Mutational analysis of a minibinder against ATP synthase subunit delta

Target, bacterial ATP synthase subunit delta: MANNTDKQISTSAKNYADSLIQIGKDGIMSFDAILNDLNTVKEITGSSDELVKVMENPAISINSKNEILDSVFSNHISDKIINFLKILIDKKRFNELNQIIQAYSNEVDNINNIKRVEVISAIEITEDRRQRLIEKLQNKLQKNVIVNWVLDSEIIGGLVIKIDDDVIDNSLKNKLENLSKNII

Starting binder: SAHELWLLKMSVKILPLFAKLARKIIKEGKDENRRGEADSDAKVKENQEDLKHYEEKIVRLQKEIARMQ

Folding the sequences together gives this model.
Amino acid sequence: MANNTDKQISTSAKNYADSLIQIGKDGIMSFDAILNDLNTVKEITGSSDELVKVMENPAISINSKNEILDSVFSNHISDKIINFLKILIDKKRFNELNQIIQAYSNEVDNINNIKRVEVISAIEITEDRRQRLIEKLQNKLQKNVIVNWVLDSEIIGGLVIKIDDDVIDNSLKNKLENLSKNII
Amino acid sequence: SAHELWLLKMSVKILPLFAKLARKIIKEGKDENRRGEADSDAKVKENQEDLKHYEEKIVRLQKEIARMQ
């Protein structure tokens, strides 16, 4: 993996995601409506290994795959997103679907000035303290911040804050490890 | 939960489509073998296994849906 923020996202997947972004910019569907439809696709494909196997099978005709896409999705997502899936089938890129959805979500975050942050704590953080940390992060980053709160008792105490590739490790585990290295 | 039930019902709706496709491929492969037009034994066997899987899973999921309602 060369770039941790892209997490195995190919140039091809980014290009397909840009097509979805352009649909949103053109006002054909809102960014949120596109994302909701993509999440529906992700849930259905994630719950059915059989659907994924069929869509990726080169021995099955494109017409059969398109009929299945219509049957599965026509009452659940926009025809625009169904047509997008049909293009992926035609270009033999259905295996990149999860990468495409991630690339779309990342670019919508960028457009909305959102930074996603992971905060690791040994114990549950009160809602008041959660909100205060969010405000501090927003002021420091000058972005809207969405936090993934993770419990990990192995850090013993304190916080580990992960922002992209940067780590701010104020955990008690790290402080104790640093003290043991410095004992003379 | 209502979301889990929805996903199970979607699976029960989807799997018959795959069973229908598998049956078509099996019939075509057996016809090709009988006419000597191709060696389709591996394709037929693979789709027979897939068809069995789809049919068994449909029954299992229908029972699970009934238990949840």

All structures and binding effects described here were computed rather than measured and, however plausible, remain predictions.

Taken on its own, binder mutation L21R was predicted to disfavor binding strongly. In the starting design, which served as the first incumbent, L21 lay in helix 1 and packed against I60 of a target loop. With arginine, no reliable complex was obtained, possibly because a long, charged side chain was a poor partner for isoleucine.

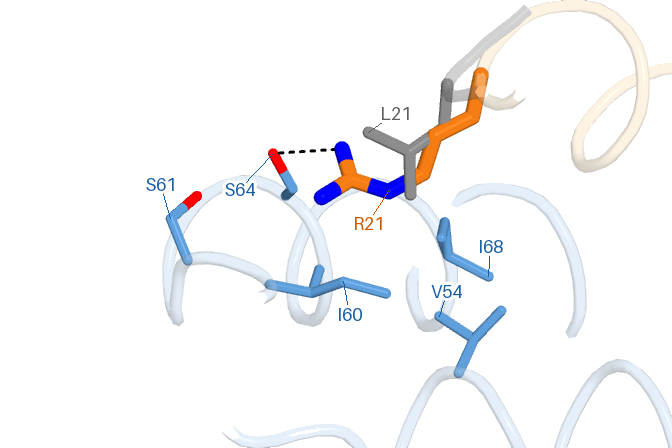
L21R near target V54, I60, S61, S64 and I68, with the old side chain in gray, the new one in orange and target residues in blue. The close-ups each come from a single predicted structure, whose polar contacts are dashed; the description keeps to bonds found in a majority of the models.

L21Q/D50Q was likely, relative to the incumbent, highly detrimental to binding. Glutamine placed a polar amide at the contact with target I60, while neutralizing D50 in binder helix 2 precluded its salt bridge with target K53. The binder could not be placed with confidence, and either mutation may have been responsible.

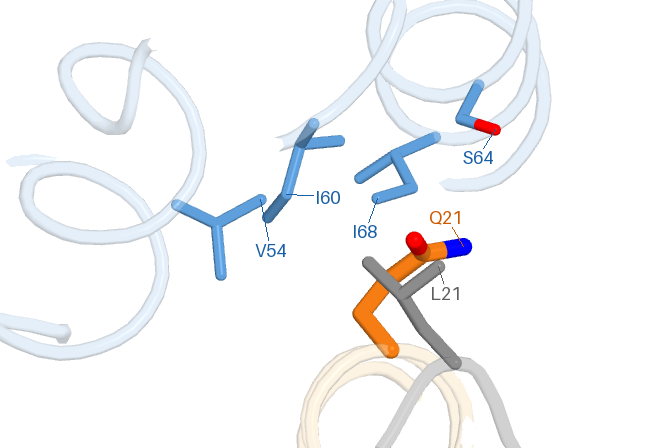
L21Q with target V54, I60, S64 and I68.

The L7W variant was assessed, and the computed verdict was detrimental. L7, in binder helix 1, had rested against target E43. The variant had no dependable binding mode, suggesting that the large indole was hard to accommodate against the target helix.

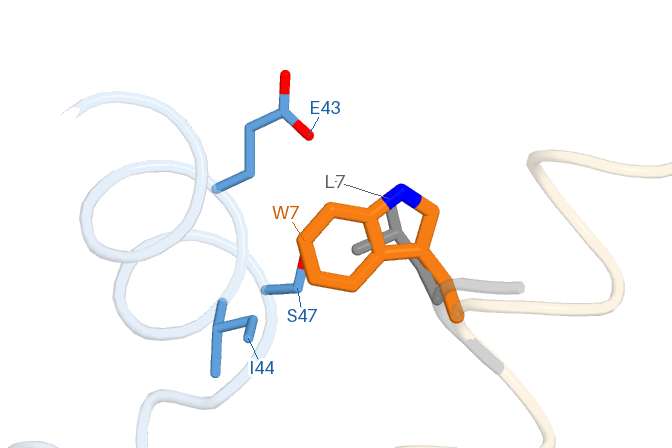
L7W with target E43, I44 and S47.

In the Y54R/K57E variant, modelled binding was much weaker than in the incumbent. Both original residues projected from binder helix 2 onto target E50, and K57 also formed a salt bridge with it. The new complex was too uncertain to interpret. Charge reversal at position 57 could have repelled E50, although its effect was not separable from loss of the tyrosine ring.

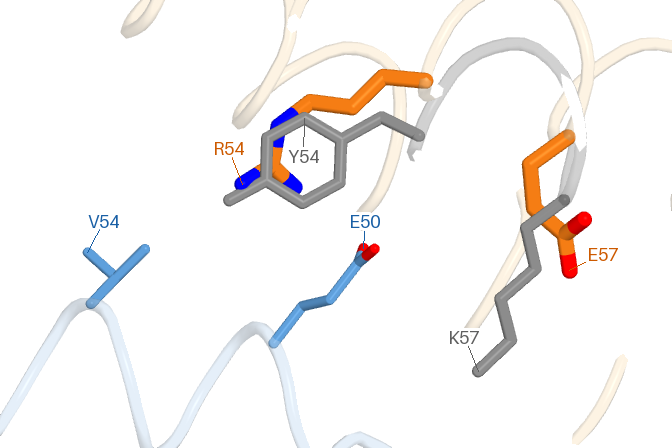
Y54R/K57E with target E50 and V54.

Versus the incumbent, the W6N variant was predicted to be the weaker binder. W6, near the start of binder helix 1, had covered target I44, whereas asparagine made no persistent contact. Binder H3 gained packing against target E43, but this apparently did not compensate for the hydrophobic surface lost with the indole.

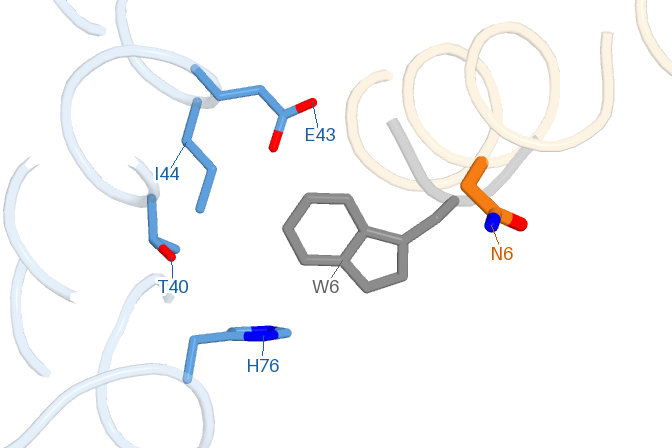
W6N with target T40, E43, I44 and H76.

Taken together, L21N/K57Y appeared in the calculations to disfavor binding strongly. The pair replaced the leucine facing target I60 with a short polar residue and removed the positive charge paired with target E50. No trustworthy arrangement of the chains emerged, and the two losses could not be ranked.

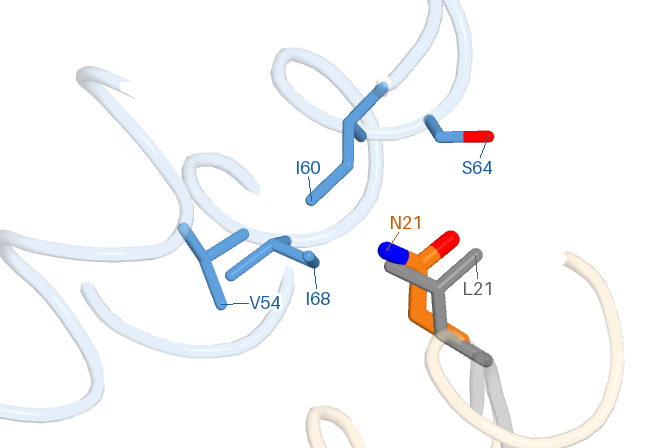
L21N with target V54, I60, S64 and I68.

L21F/H53Y was expected to be highly detrimental relative to the incumbent. Phenylalanine kept the residue facing target I60 hydrophobic but enlarged it. Tyrosine displaced the helix 2 histidine that had both packed against and hydrogen-bonded to target E50, and its hydroxyl would lie farther from the backbone than the histidine nitrogens. With the binding mode unresolved, neither change could be singled out.

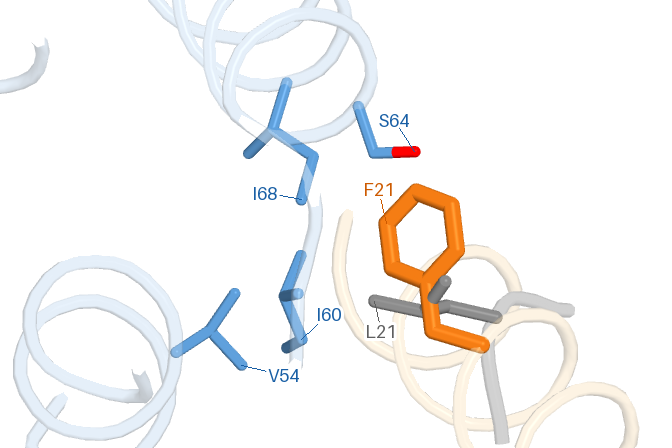
L21F with target V54, I60, S64 and I68.

For S11N/K24R, both in binder helix 1, the computed verdict was beneficial. S11 had only grazed target S47, whereas N11 formed a hydrogen bond with it, plausibly through the longer reach of its amide. K24 had no lasting contact, and R24 brushed target S64. The hydrogen bond was the more evident gain, but the mutations were not tested separately. Both were carried forward in the new incumbent.

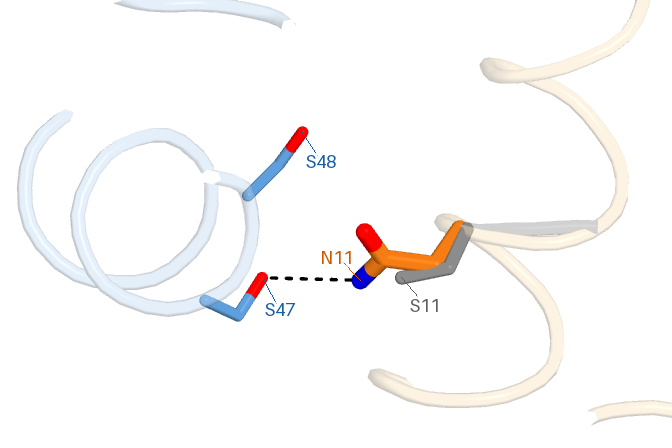
S11N with target S47 and S48.

In the L17D/L21F variant, predicted binding was about as strong as in the incumbent. L17, in binder helix 1, had packed against target S71, while D17 lay against I68. F21 retained target I60 and extended to V54, S64 and I68. Binder M10 shifted from target H76 to V72, N11 added a hydrogen bond to S48, and H3 gained packing on E43. Broader packing may have offset the cost of a carboxylate beside a hydrophobic residue. The pair was not retained, but it showed that F21 could be accommodated, pointing to H53Y or the different background as the cause of the L21F/H53Y result.

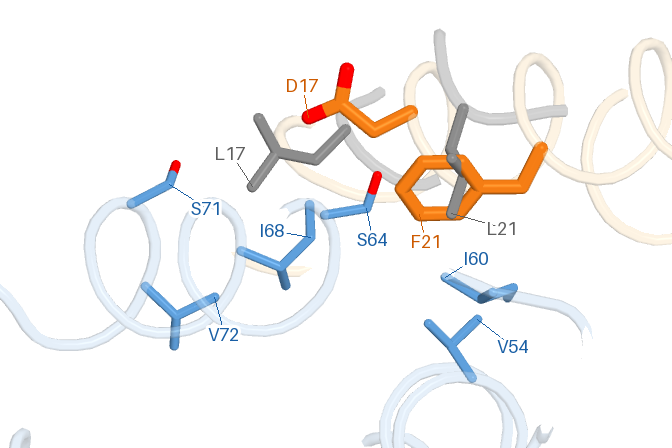
L17D/L21F with target V54, I60, S64, I68, S71 and V72.

Versus the incumbent, F18W/Y54I was predicted to be a far weaker binder. F18, in binder helix 1, had nestled among target E50, L51, V54 and I68, and binder Y54 had lain against E50. Enlarging the first ring and removing the second left no credible model of the complex, so crowding and lost packing were both possible explanations.

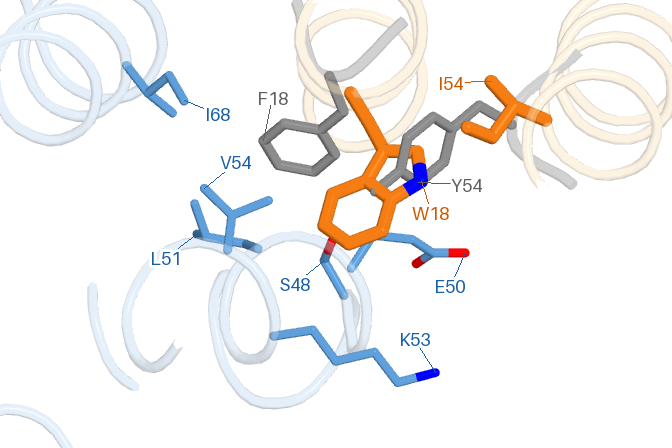
F18W/Y54I with target S48, E50, L51, K53, V54 and I68.

Taken on its own, F18W appeared to disfavor modelled binding strongly. The binder again lacked a well-defined position, so the tryptophan was sufficient for a large loss without Y54I. The largely hydrophobic site around target L51, V54 and I68 probably had too little room for a fused ring system.

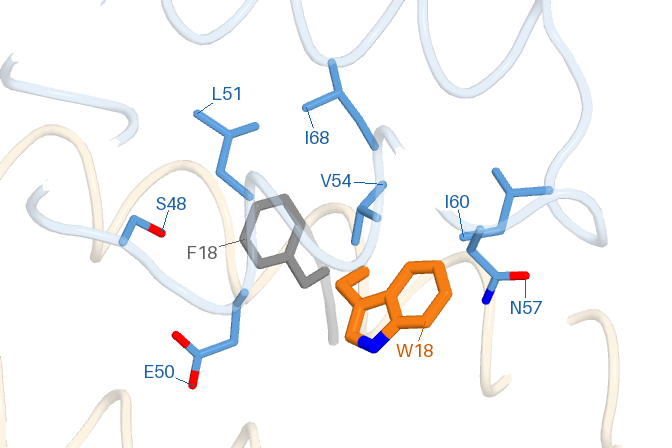
F18W with target S48, E50, L51, V54, N57, I60 and I68.

Y54L was likely, relative to the incumbent, highly detrimental to predicted binding. Leucine still packed against target E50, and binder L21 gained contact with target V54. However, neighboring binder H53 lost both its hydrogen bond and its packing with E50. The tyrosine may therefore have helped hold helix 2 in register against this glutamate, a role that an aliphatic side chain did not fill.

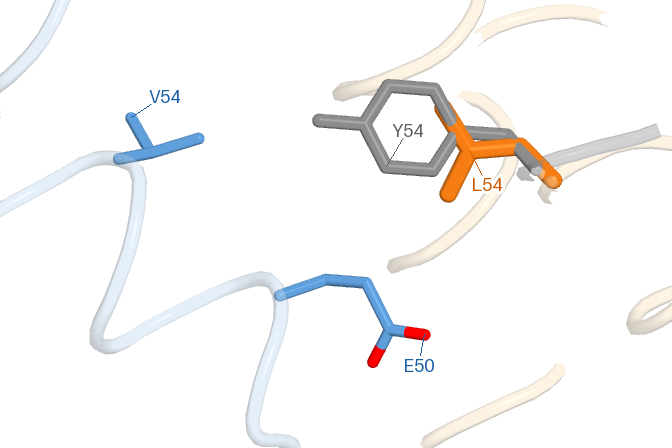
Y54L with target E50 and V54.

The L21V variant was assessed, with a computed verdict of detrimental. Valine kept the contact with target I60, and binder H3 gained packing against target E43, so the contacts alone did not explain the decline. The shorter, β-branched residue may have filled the space less completely or stabilized the helix less well.

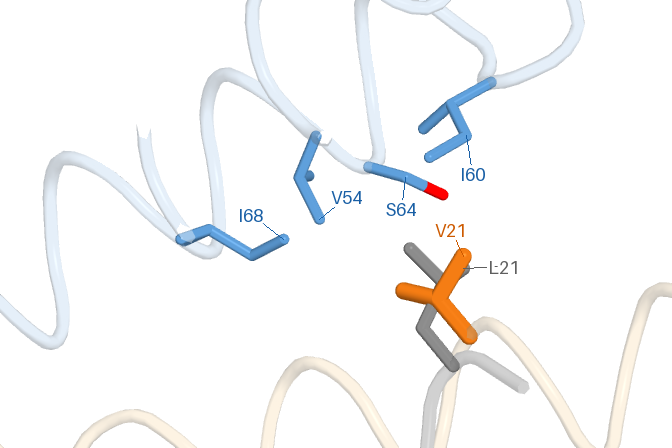
L21V with target V54, I60, S64 and I68.

In the L7I variant, binding was predicted to be weaker than in the incumbent. Both isomers packed against target E43, leaving no change in contacts to account for the result. Together with L7W, this suggested a preference for the particular shape of leucine over hydrophobicity alone.

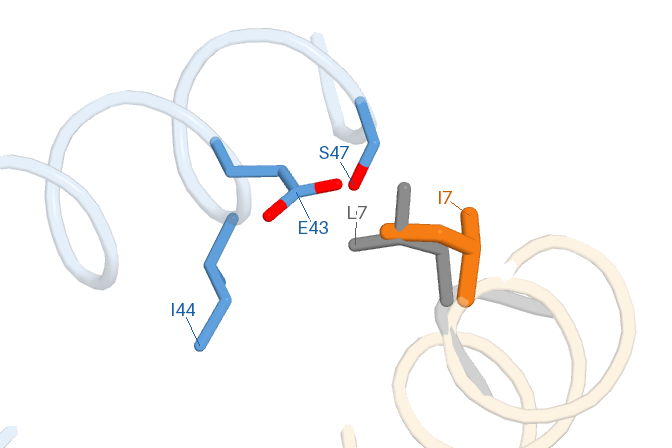
L7I with target E43, I44 and S47.

Versus the incumbent, L15H/Y54I was expected to be a much weaker binder. L15 and Y54 had packed against target E50 from binder helices 1 and 2, respectively, and the variant could not be reliably positioned. Given the result for Y54L, loss of the tyrosine may have sufficed, leaving the effect of the more polar H15 unknown.

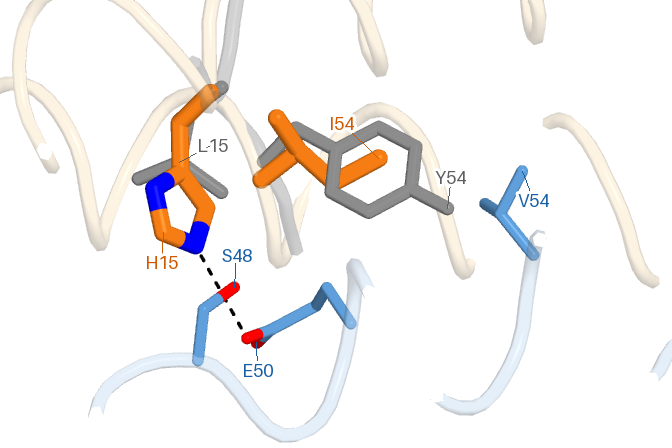
L15H/Y54I with target S48, E50 and V54.

Taken together, I14F/L21R appeared to disfavor computed binding strongly. In binder helix 1, I14 had contacted target V72, and F14 additionally reached S48 and L51. R21 remained against target I60, while binder L17 lost its contact with target S71. Because L21R alone had been very unfavorable in the starting design, the arginine was the likelier cause, although crowding by F14 could not be excluded.

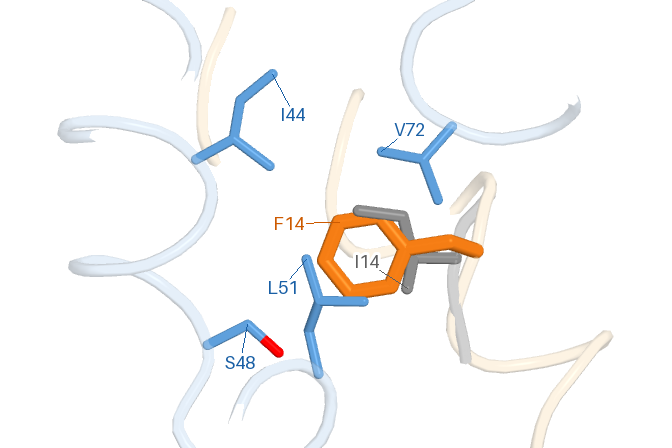
I14F with target I44, S48, L51 and V72.

F18I was predicted to be beneficial relative to the incumbent. Isoleucine preserved packing against target E50, L51 and V54 but no longer reached I68. Binder L21 took up that contact, and binder I14 gained one with target L51. The smaller residue may have let its helix 1 neighbors settle more closely onto the target, consistent with the opposite effect of tryptophan. The mutation was retained.

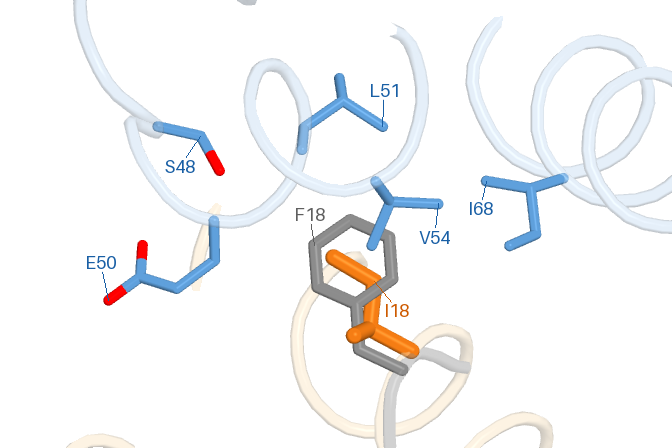
F18I with target S48, E50, L51, V54 and I68.

The best design overall was S11N/F18I/K24R, which had a confidently modelled interface and was predicted to bind far better than the starting design. In this complex, binder R24 formed a salt bridge with target E67, and the initial salt bridge between binder D50 and target K53 was no longer seen.

Final binder: SAHELWLLKMNVKILPLIAKLARRIIKEGKDENRRGEADSDAKVKENQEDLKHYEEKIVRLQKEIARMQ

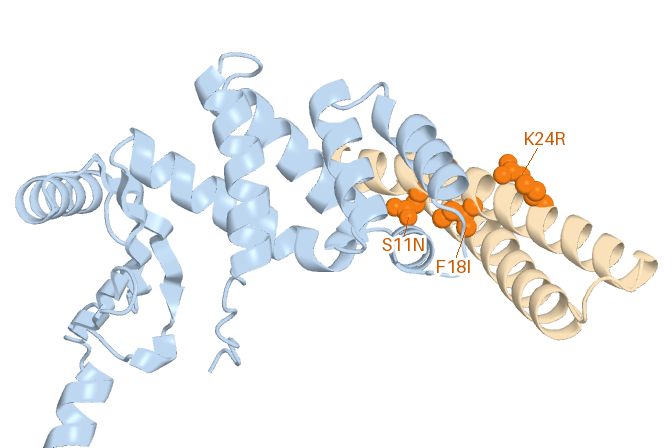
The whole final complex, with the target in pale blue, the binder in pale orange and side chains differing from the start as orange spheres.

Overall, the predictions favored a closely fitted aliphatic face on binder helix 1, with I14, I18 and L21 covering target L51, V54, I60, I68 and V72. Position 18 preferred isoleucine to phenylalanine and did not tolerate tryptophan. Position 21 favored leucine, accepted phenylalanine alongside L17D and fared worse with valine, while every variant with a polar or charged residue there fared far worse. Near the start of the helix, the predictions favored a large hydrophobic W6 over target I44 and leucine at position 7 against target E43. N11 and R24, supported only as a pair, supplied a hydrogen bond to target S47 and a positive charge for target E67.

Target E50 was the other focus, surrounded by binder L15, I18, H53, Y54 and K57. The predictions favored keeping the tyrosine and, on the weaker evidence of double mutants, the hydrogen-bonding histidine and positively charged lysine. The main features to avoid were excess bulk at binder positions 7 and 18, a small polar residue at 6, polarity at 21 and loss of the aromatic ring at 54.